The target is the epsilon chain of ATP synthase from Chromobacterium violaceum, a small subunit of the enzyme's central stalk. The site spans several beta strands and their adjoining loops, mixing hydrophobic side chains with charged ones.

Target sequence: MSKMRVEVVSTEQLIFSGEAEFVVAPATEGEIGVYPQHVPLLTRIKPGVLRLKVPGTKEEVLVAVSGGMMEVQPSLITVLADTAIRGEDLDEARANEAKRAAEDALKHATDDMSTAKAHAALAVAIAELKTLDYLKKRAH

The starting design is a 94-residue minibinder: SKIRKILKNLLKKLAKKLRKVMDKQELEEETFEEIKEIVKELFKLPGYSEEEFKDLIESFKKKKVGFEIPRDEDGEVYEIRFFTPNKIYNLSAQ

Predicted complex (target, then binder):
Amino acid sequence: MSKMRVEVVSTEQLIFSGEAEFVVAPATEGEIGVYPQHVPLLTRIKPGVLRLKVPGTKEEVLVAVSGGMMEVQPSLITVLADTAIRGEDLDEARANEAKRAAEDALKHATDDMSTAKAHAALAVAIAELKTLDYLKKRAH
Amino acid sequence: SKIRKILKNLLKKLAKKLRKVMDKQELEEETFEEIKEIVKELFKLPGYSEEEFKDLIESFKKKKVGFEIPRDEDGEVYEIRFFTPNKIYNLSAQ
């Protein structure tokens, strides 16, 4: 009976709340894989895919995250995401267009504000495209 | 050094097995046995005891473990961190 509670929150919106047997997250230094454990852990999330193995099913829940923080406690994981969207809500055409638009914005950025905005948009698009790639692997 | 090179190679092997666990989100018996053998070789190096080896392996067996695989600027594995119910293990080639 090795389960943990996982809550993923983005700008006060609840993206996921449920149980998981295993979590893979895109930590900034490298990927982190977590079974339920007793040692507390806090890590920063980079753009990528949060993958949750839900008890009693072979399907995993995928969440595209553009960044944020993950706190691991013995029976609770909390992800405070900058932005997050569940894999089932993604659209590949829109994600590719968002990447193209962000790359163009970065090429034309003229100050720190516009550069930071372009990088934030690129982080979202990268996370979404990585999540779509996982969905394609799962369909095969 | 020769020891550092050996350690780095073992860390690369271990990282490959841990990524298989992450990719499948499942610790298969064969993969667990492979992890155990690599960890056994790593724990022969100074700084770890038989009790610490047993703690890490039991944590994997009970699925009460976390692991993180940092990479340097060149994408090379230089360290693996393990989180057990009892402590943090930092296996580093640095």

All structures here are computed, as is every verdict on whether an edit helps, hurts or leaves binding alone; nothing is measured. Each candidate is made from the working design, the best so far, and compared with it.

What happens on changing the binder's leucine 27 to phenylalanine and phenylalanine 83 to methionine? The candidate ranks lower. Loop position 27 loses its backbone hydrogen bond to target Tyr35, while position 83, on the second strand, trades target Leu41 for Ile32, His38 and Val39. Binder Gln25 also loses hold of target Arg51. Either edit could be responsible, and neither is kept.

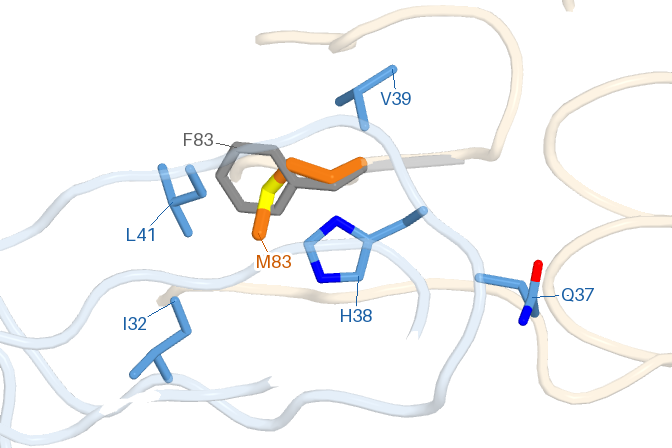
Phenylalanine 83 to methionine near target Ile32, His38, Val39 and Leu41, with the old side chain gray, the new one orange and target residues blue. In every panel, a dashed line is a polar contact in that particular model; the text goes by what most predictions agree on, which may be fewer bonds.

How about methionine 22 to aspartate, glutamine 25 to threonine and phenylalanine 83 to valine? This candidate scores far below the working design. The original Met22 and Gln25 both lie against target Phe22 and Val24, a greasy patch that would plausibly suit aspartate poorly. The candidate cannot be placed reliably on the target, however, so its contacts are unknown.

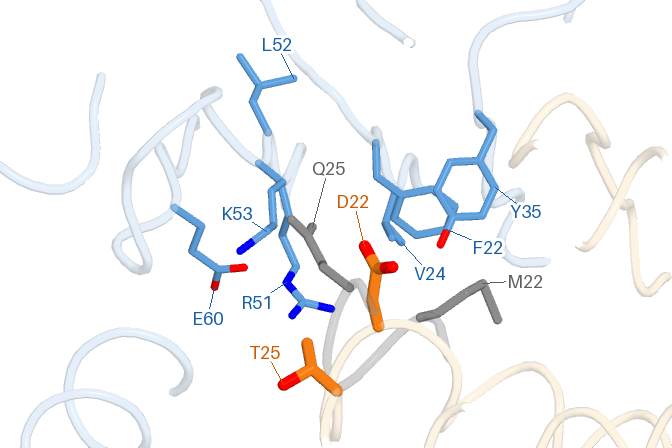
Methionine 22 to aspartate and glutamine 25 to threonine, overlaid on the earlier pose near target Phe22, Val24 and Arg51.

What does glutamate 68 to tyrosine do alone? The modelled interface improves, and the edit is kept. On the binder's first strand, the glutamate touches target Ile32 but sits near the like charge of Glu29. Tyrosine retains Ile32, adds target Ala27 and Gly30, and hydrogen-bonds to the Glu29 backbone. Target Glu29 also exchanges a salt bridge with binder Arg81 for a hydrogen bond with binder Tyr78. Less repulsion and fuller packing probably both help.

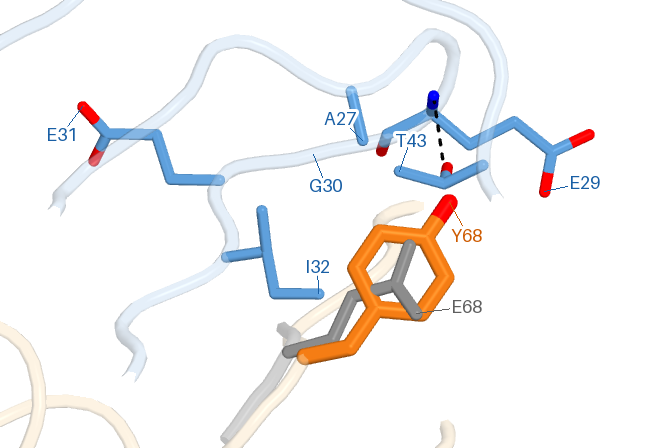
Glutamate 68 to tyrosine among target Ala27, Glu29, Gly30 and Ile32.

What comes of glutamine 25 to methionine, valine 65 to isoleucine and valine 77 to proline? The candidate is predicted to bind better, and all three edits join the working design. Loop residue Met25 gives up glutamine's hydrogen bonds to the target backbone but spreads across target Phe22, Val24, Arg51, Leu52, Lys53 and Glu60. Position 65 keeps its backbone bond to target Tyr35, and position 77 has no lasting contact either way. Methionine's flexible, nonpolar chain is the likeliest contributor, though it is not tested alone.

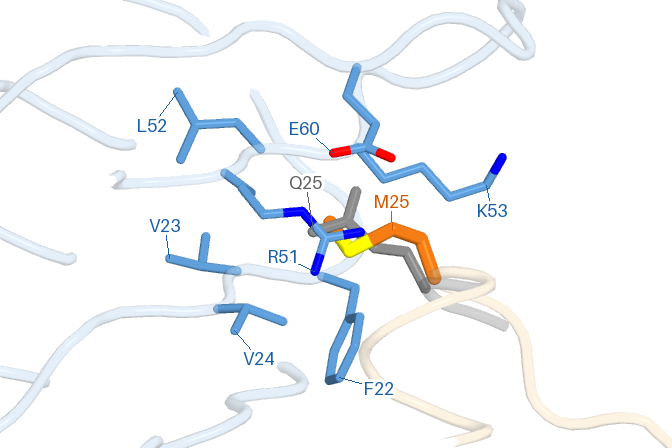
Glutamine 25 to methionine beside target Phe22, Val24, Arg51, Leu52, Lys53 and Glu60.

Where do tyrosine 68 to arginine and proline 70 to isoleucine lead? The pair ranks lower and is dropped. Arg68 gains a salt bridge to target Glu29 and a hydrogen bond to Thr43 but loses Ala27, while Ile70 only grazes the target. Binder Arg71 and Tyr78 lose their hydrogen bonds to Glu29, suggesting that the new charge pair costs some of the surrounding fit.

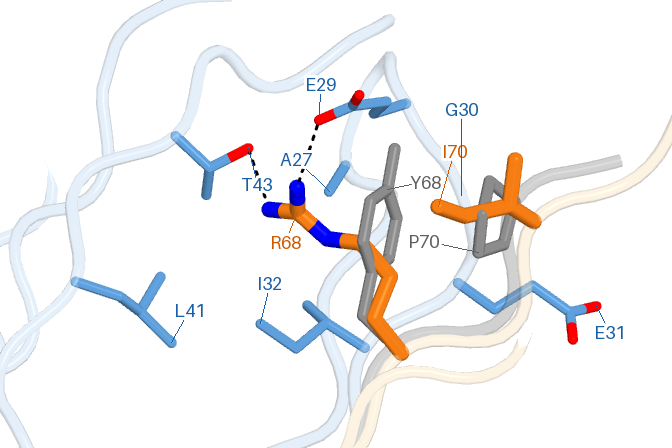
Tyrosine 68 to arginine and proline 70 to isoleucine near target Glu29, Ile32 and Thr43.

How does the binder fare with arginine 19 to glutamate, lysine 64 to isoleucine and phenylalanine 83 to glutamate? Its modelled interface deteriorates sharply. Position 19 loses a salt bridge to target Glu31, and position 64 leaves target Gln37. Glu83 hydrogen-bonds to target His38 but abandons Val39 and Leu41, nonpolar neighbors that probably favor a ring over a charge.

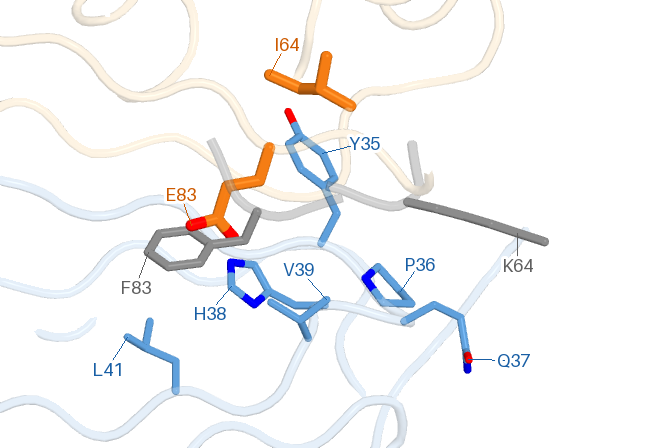
Phenylalanine 83 to glutamate and lysine 64 to isoleucine with target Gln37, His38, Val39 and Leu41.

What if the only edit is lysine 63 to glycine? Predicted binding is far worse. The lysine rests against target Met1 and Tyr35, whereas glycine merely brushes Tyr35 and Pro36. Lysine's long hydrocarbon stem may be useful packing material here, and glycine may also loosen the binder's loop.

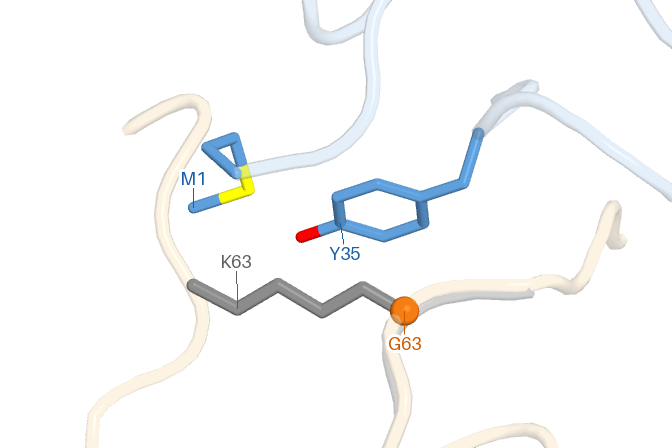
Lysine 63 to glycine beside target Met1 and Tyr35.

And asparagine 9 to lysine, lysine 63 to glutamate and glycine 66 to valine? Together they score far below the working design. Position 9 makes no steady contact, and Glu63 keeps target Tyr35 but loses Met1. Val66 presses on target Ile32 and Val34, where glycine took up little room. That bulk may shift the binder, since its Thr84 loses a backbone bond to target Val39 and its Phe83 leaves target His38.

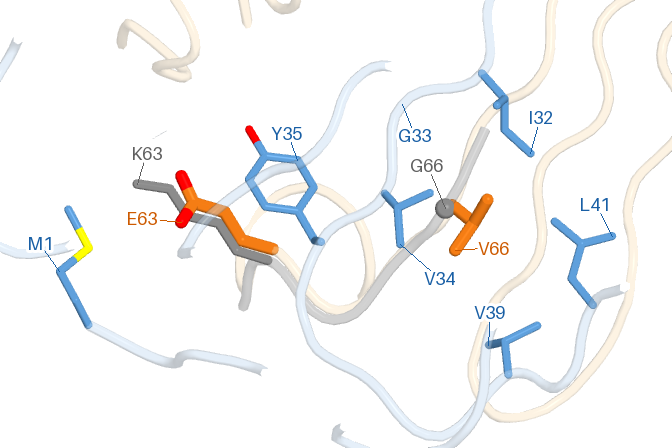
Glycine 66 to valine and lysine 63 to glutamate near target Met1, Ile32, Val34 and Tyr35.

What follows from glycine 66 to aspartate, isoleucine 69 to tyrosine and threonine 84 to asparagine? The candidate ranks much lower. In the working design, Ile69 and Thr84 form backbone hydrogen bonds with target Glu31 and Val39, respectively. Crowding at position 66 is again conceivable, but no trustworthy arrangement of the complex emerges to explain the result.

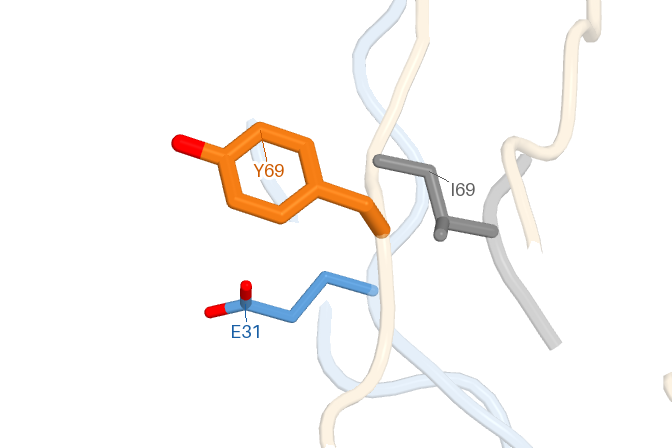
Isoleucine 69 to tyrosine, overlaid on the earlier pose beside target Glu31.

How do arginine 19 to lysine, methionine 25 to glycine and tyrosine 68 to lysine perform? This combination is predicted to bind much worse. Lys19 preserves the salt bridge to target Glu31, but Gly25 surrenders nearly all of methionine's packing. Lys68 reaches target Ile32 and Thr43 without covering Ala27 or Gly30. Lost packing at both positions is the probable cost.

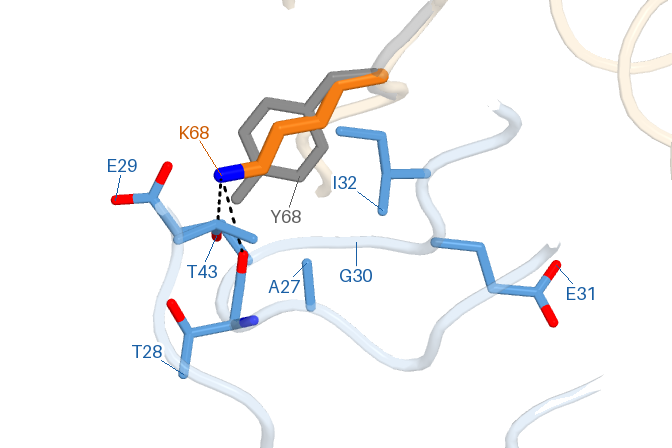
Tyrosine 68 to lysine among target Ala27, Gly30, Ile32 and Thr43.

What about lysine 64 to methionine with proline 70 to lysine? The candidate scores above the working design and replaces it. Met64 lies against target Gln37 as the lysine did. Lys70 packs against target Glu29 and forms a salt bridge with it, where proline hardly reached. Binder Tyr68 and Ile69 also gain contact with this acidic loop. The charge pair is an appealing explanation, although the two edits cannot be separated.

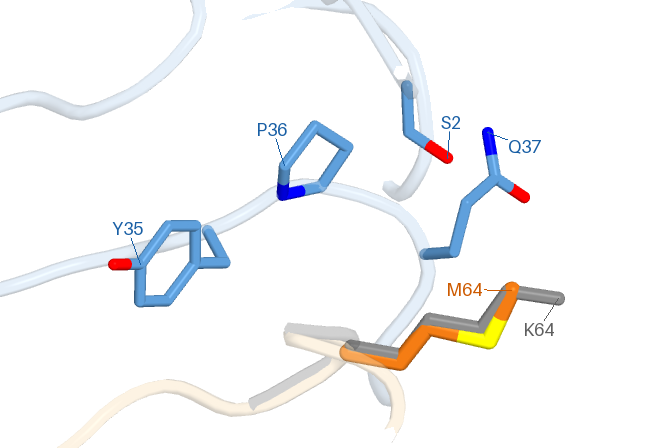
Lysine 64 to methionine near target Tyr35, Pro36 and Gln37.

What is the effect of arginine 19 to valine, methionine 25 to valine and arginine 71 to glycine? The modelled interface deteriorates greatly. Arg19 has only a glancing contact to lose, but the shorter Val25 retains just Phe22 and Lys53 of its target patch. Gly71 keeps the backbone bond to target Glu29 while losing the salt bridge to Glu31. Reduced reach at position 25 probably matters.

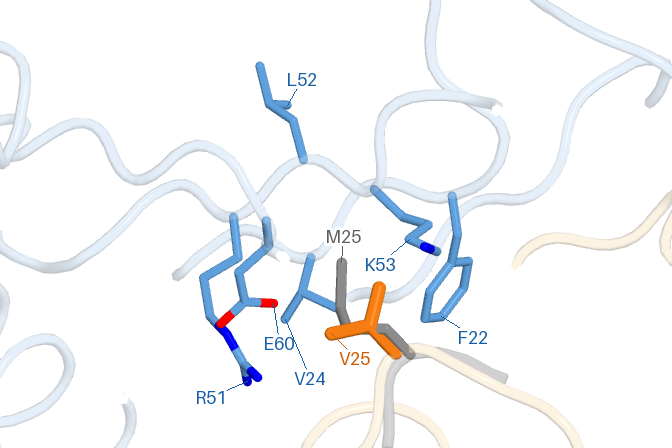
Methionine 25 to valine beside target Phe22, Val24, Arg51 and Lys53.

Where does a candidate with lysine 63 to methionine, isoleucine 65 to glutamate and phenylalanine 83 to tyrosine land? It ranks far lower. Glu65 adds contacts with target Gln37, His38 and Val39, but Met63 leaves target Tyr35, and Tyr83 holds only His38, perhaps because its hydroxyl fits poorly beside Val39 and Leu41. Binder Val21 and Met22 also come away from target Phe22.

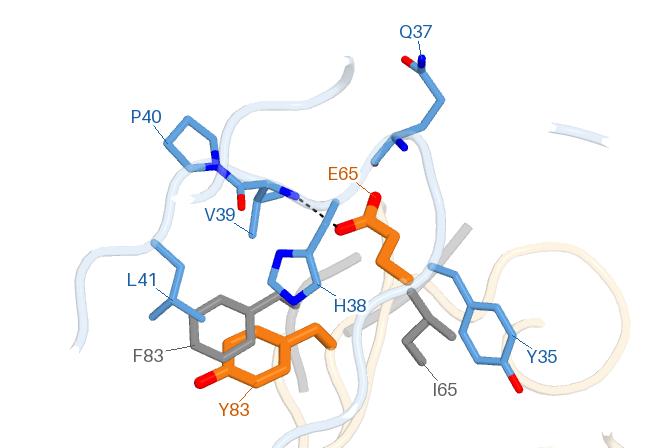
Isoleucine 65 to glutamate and phenylalanine 83 to tyrosine with target Gln37, His38, Val39 and Leu41.

What happens with valine 21 to isoleucine, methionine 25 to glycine and tyrosine 68 to arginine? Binding is predicted to be far worse. Ile21 still meets target Phe22, but Gly25 again uncovers methionine's patch. Arg68 pairs with target Glu29 while losing Ala27, and binder Arg71 again loses its backbone bond. Even an added salt bridge from binder Asp23 to target Arg51 apparently cannot compensate.

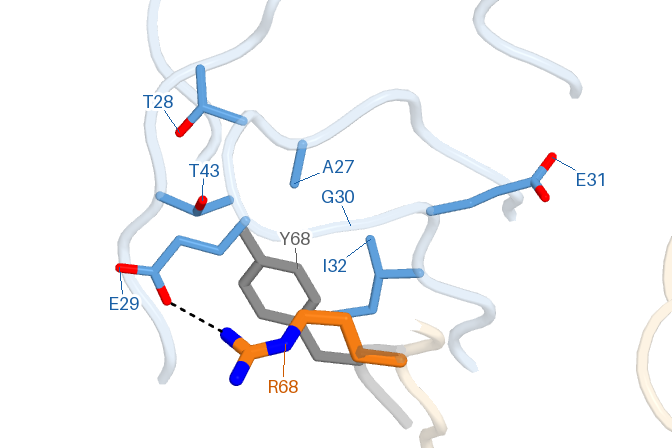
Tyrosine 68 to arginine near target Ala27, Glu29, Gly30 and Ile32.

How does arginine 81 to glutamine fare alone? It scores about level with the working design, which stays as it is. Neither side chain makes a lasting target contact in this setting, consistent with the unchanged result.

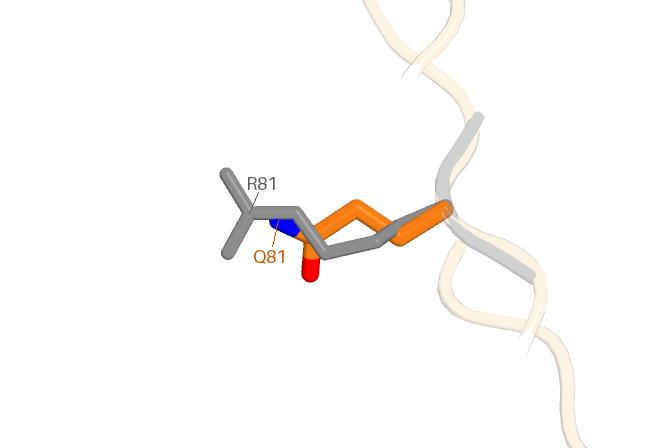
Arginine 81 to glutamine, with no target residue close enough to be drawn.

And valine 21 to leucine with arginine 71 to histidine? The ranking is essentially unchanged, and the edits are not adopted. Leu21 keeps target Phe22 and adds Tyr35. His71 preserves the backbone bond to target Glu29 but loses the salt bridge to Glu31. Either that bridge matters little or the leucine offsets its loss.

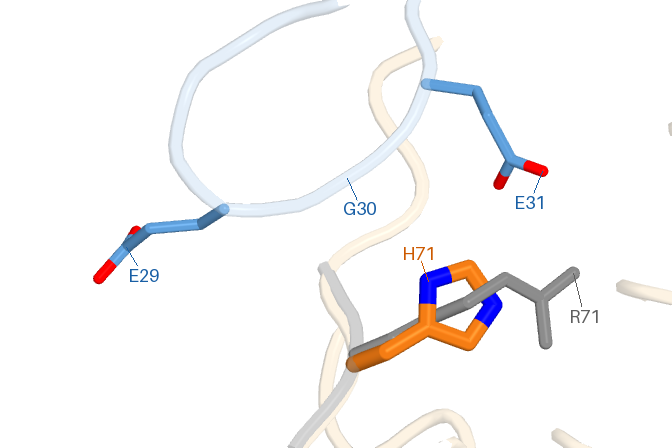
Arginine 71 to histidine beside target Glu29, Gly30 and Glu31.

The best design overall carries glutamine 25 to methionine, lysine 64 to methionine, valine 65 to isoleucine, glutamate 68 to tyrosine, proline 70 to lysine and valine 77 to proline. It ranks far higher than the start, and its interface is predicted with confidence.

Its sequence is: SKIRKILKNLLKKLAKKLRKVMDKMELEEETFEEIKEIVKELFKLPGYSEEEFKDLIESFKKKMIGFYIKRDEDGEPYEIRFFTPNKIYNLSAQ

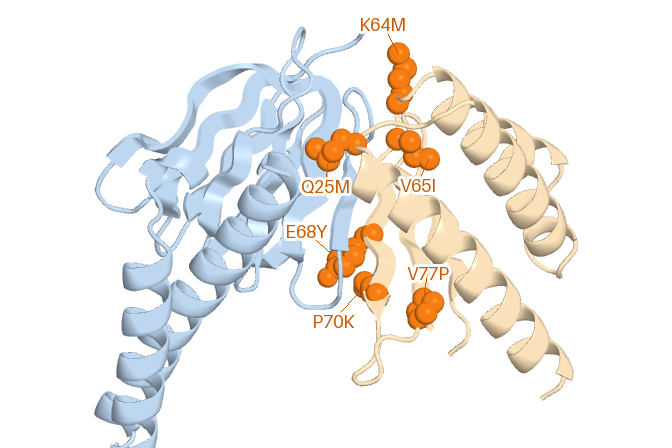
The whole final complex, with the target pale blue, the binder pale orange and side chains that differ from the start as orange spheres.

The predictions favor a binder that pairs its backbone with the target's, using positions 65, 67, 69 and 71 against target Tyr35, Gly33, Glu31 and Glu29, and position 84 against target Val39. Around that framework they favor broad nonpolar packing: methionines at 22 and 25 over target Phe22 and Val24, phenylalanine at 67 against target Phe22, and phenylalanine at 83 across target His38, Val39 and Leu41. At the target's acidic loop, they prefer tyrosine at binder position 68, with lysine at 70 supplying the positive charge. Single edits support binder Tyr68 and, against target Tyr35, binder Lys63; the other preferences rest on grouped edits or modelled contacts.

The same predictions argue against short side chains at 25, acids at 22 or 83, charged residues at 68, replacing the lysine at 63, and adding bulk to the glycine at 66. A new salt bridge looks most useful when it leaves the neighboring packing and backbone bonds intact.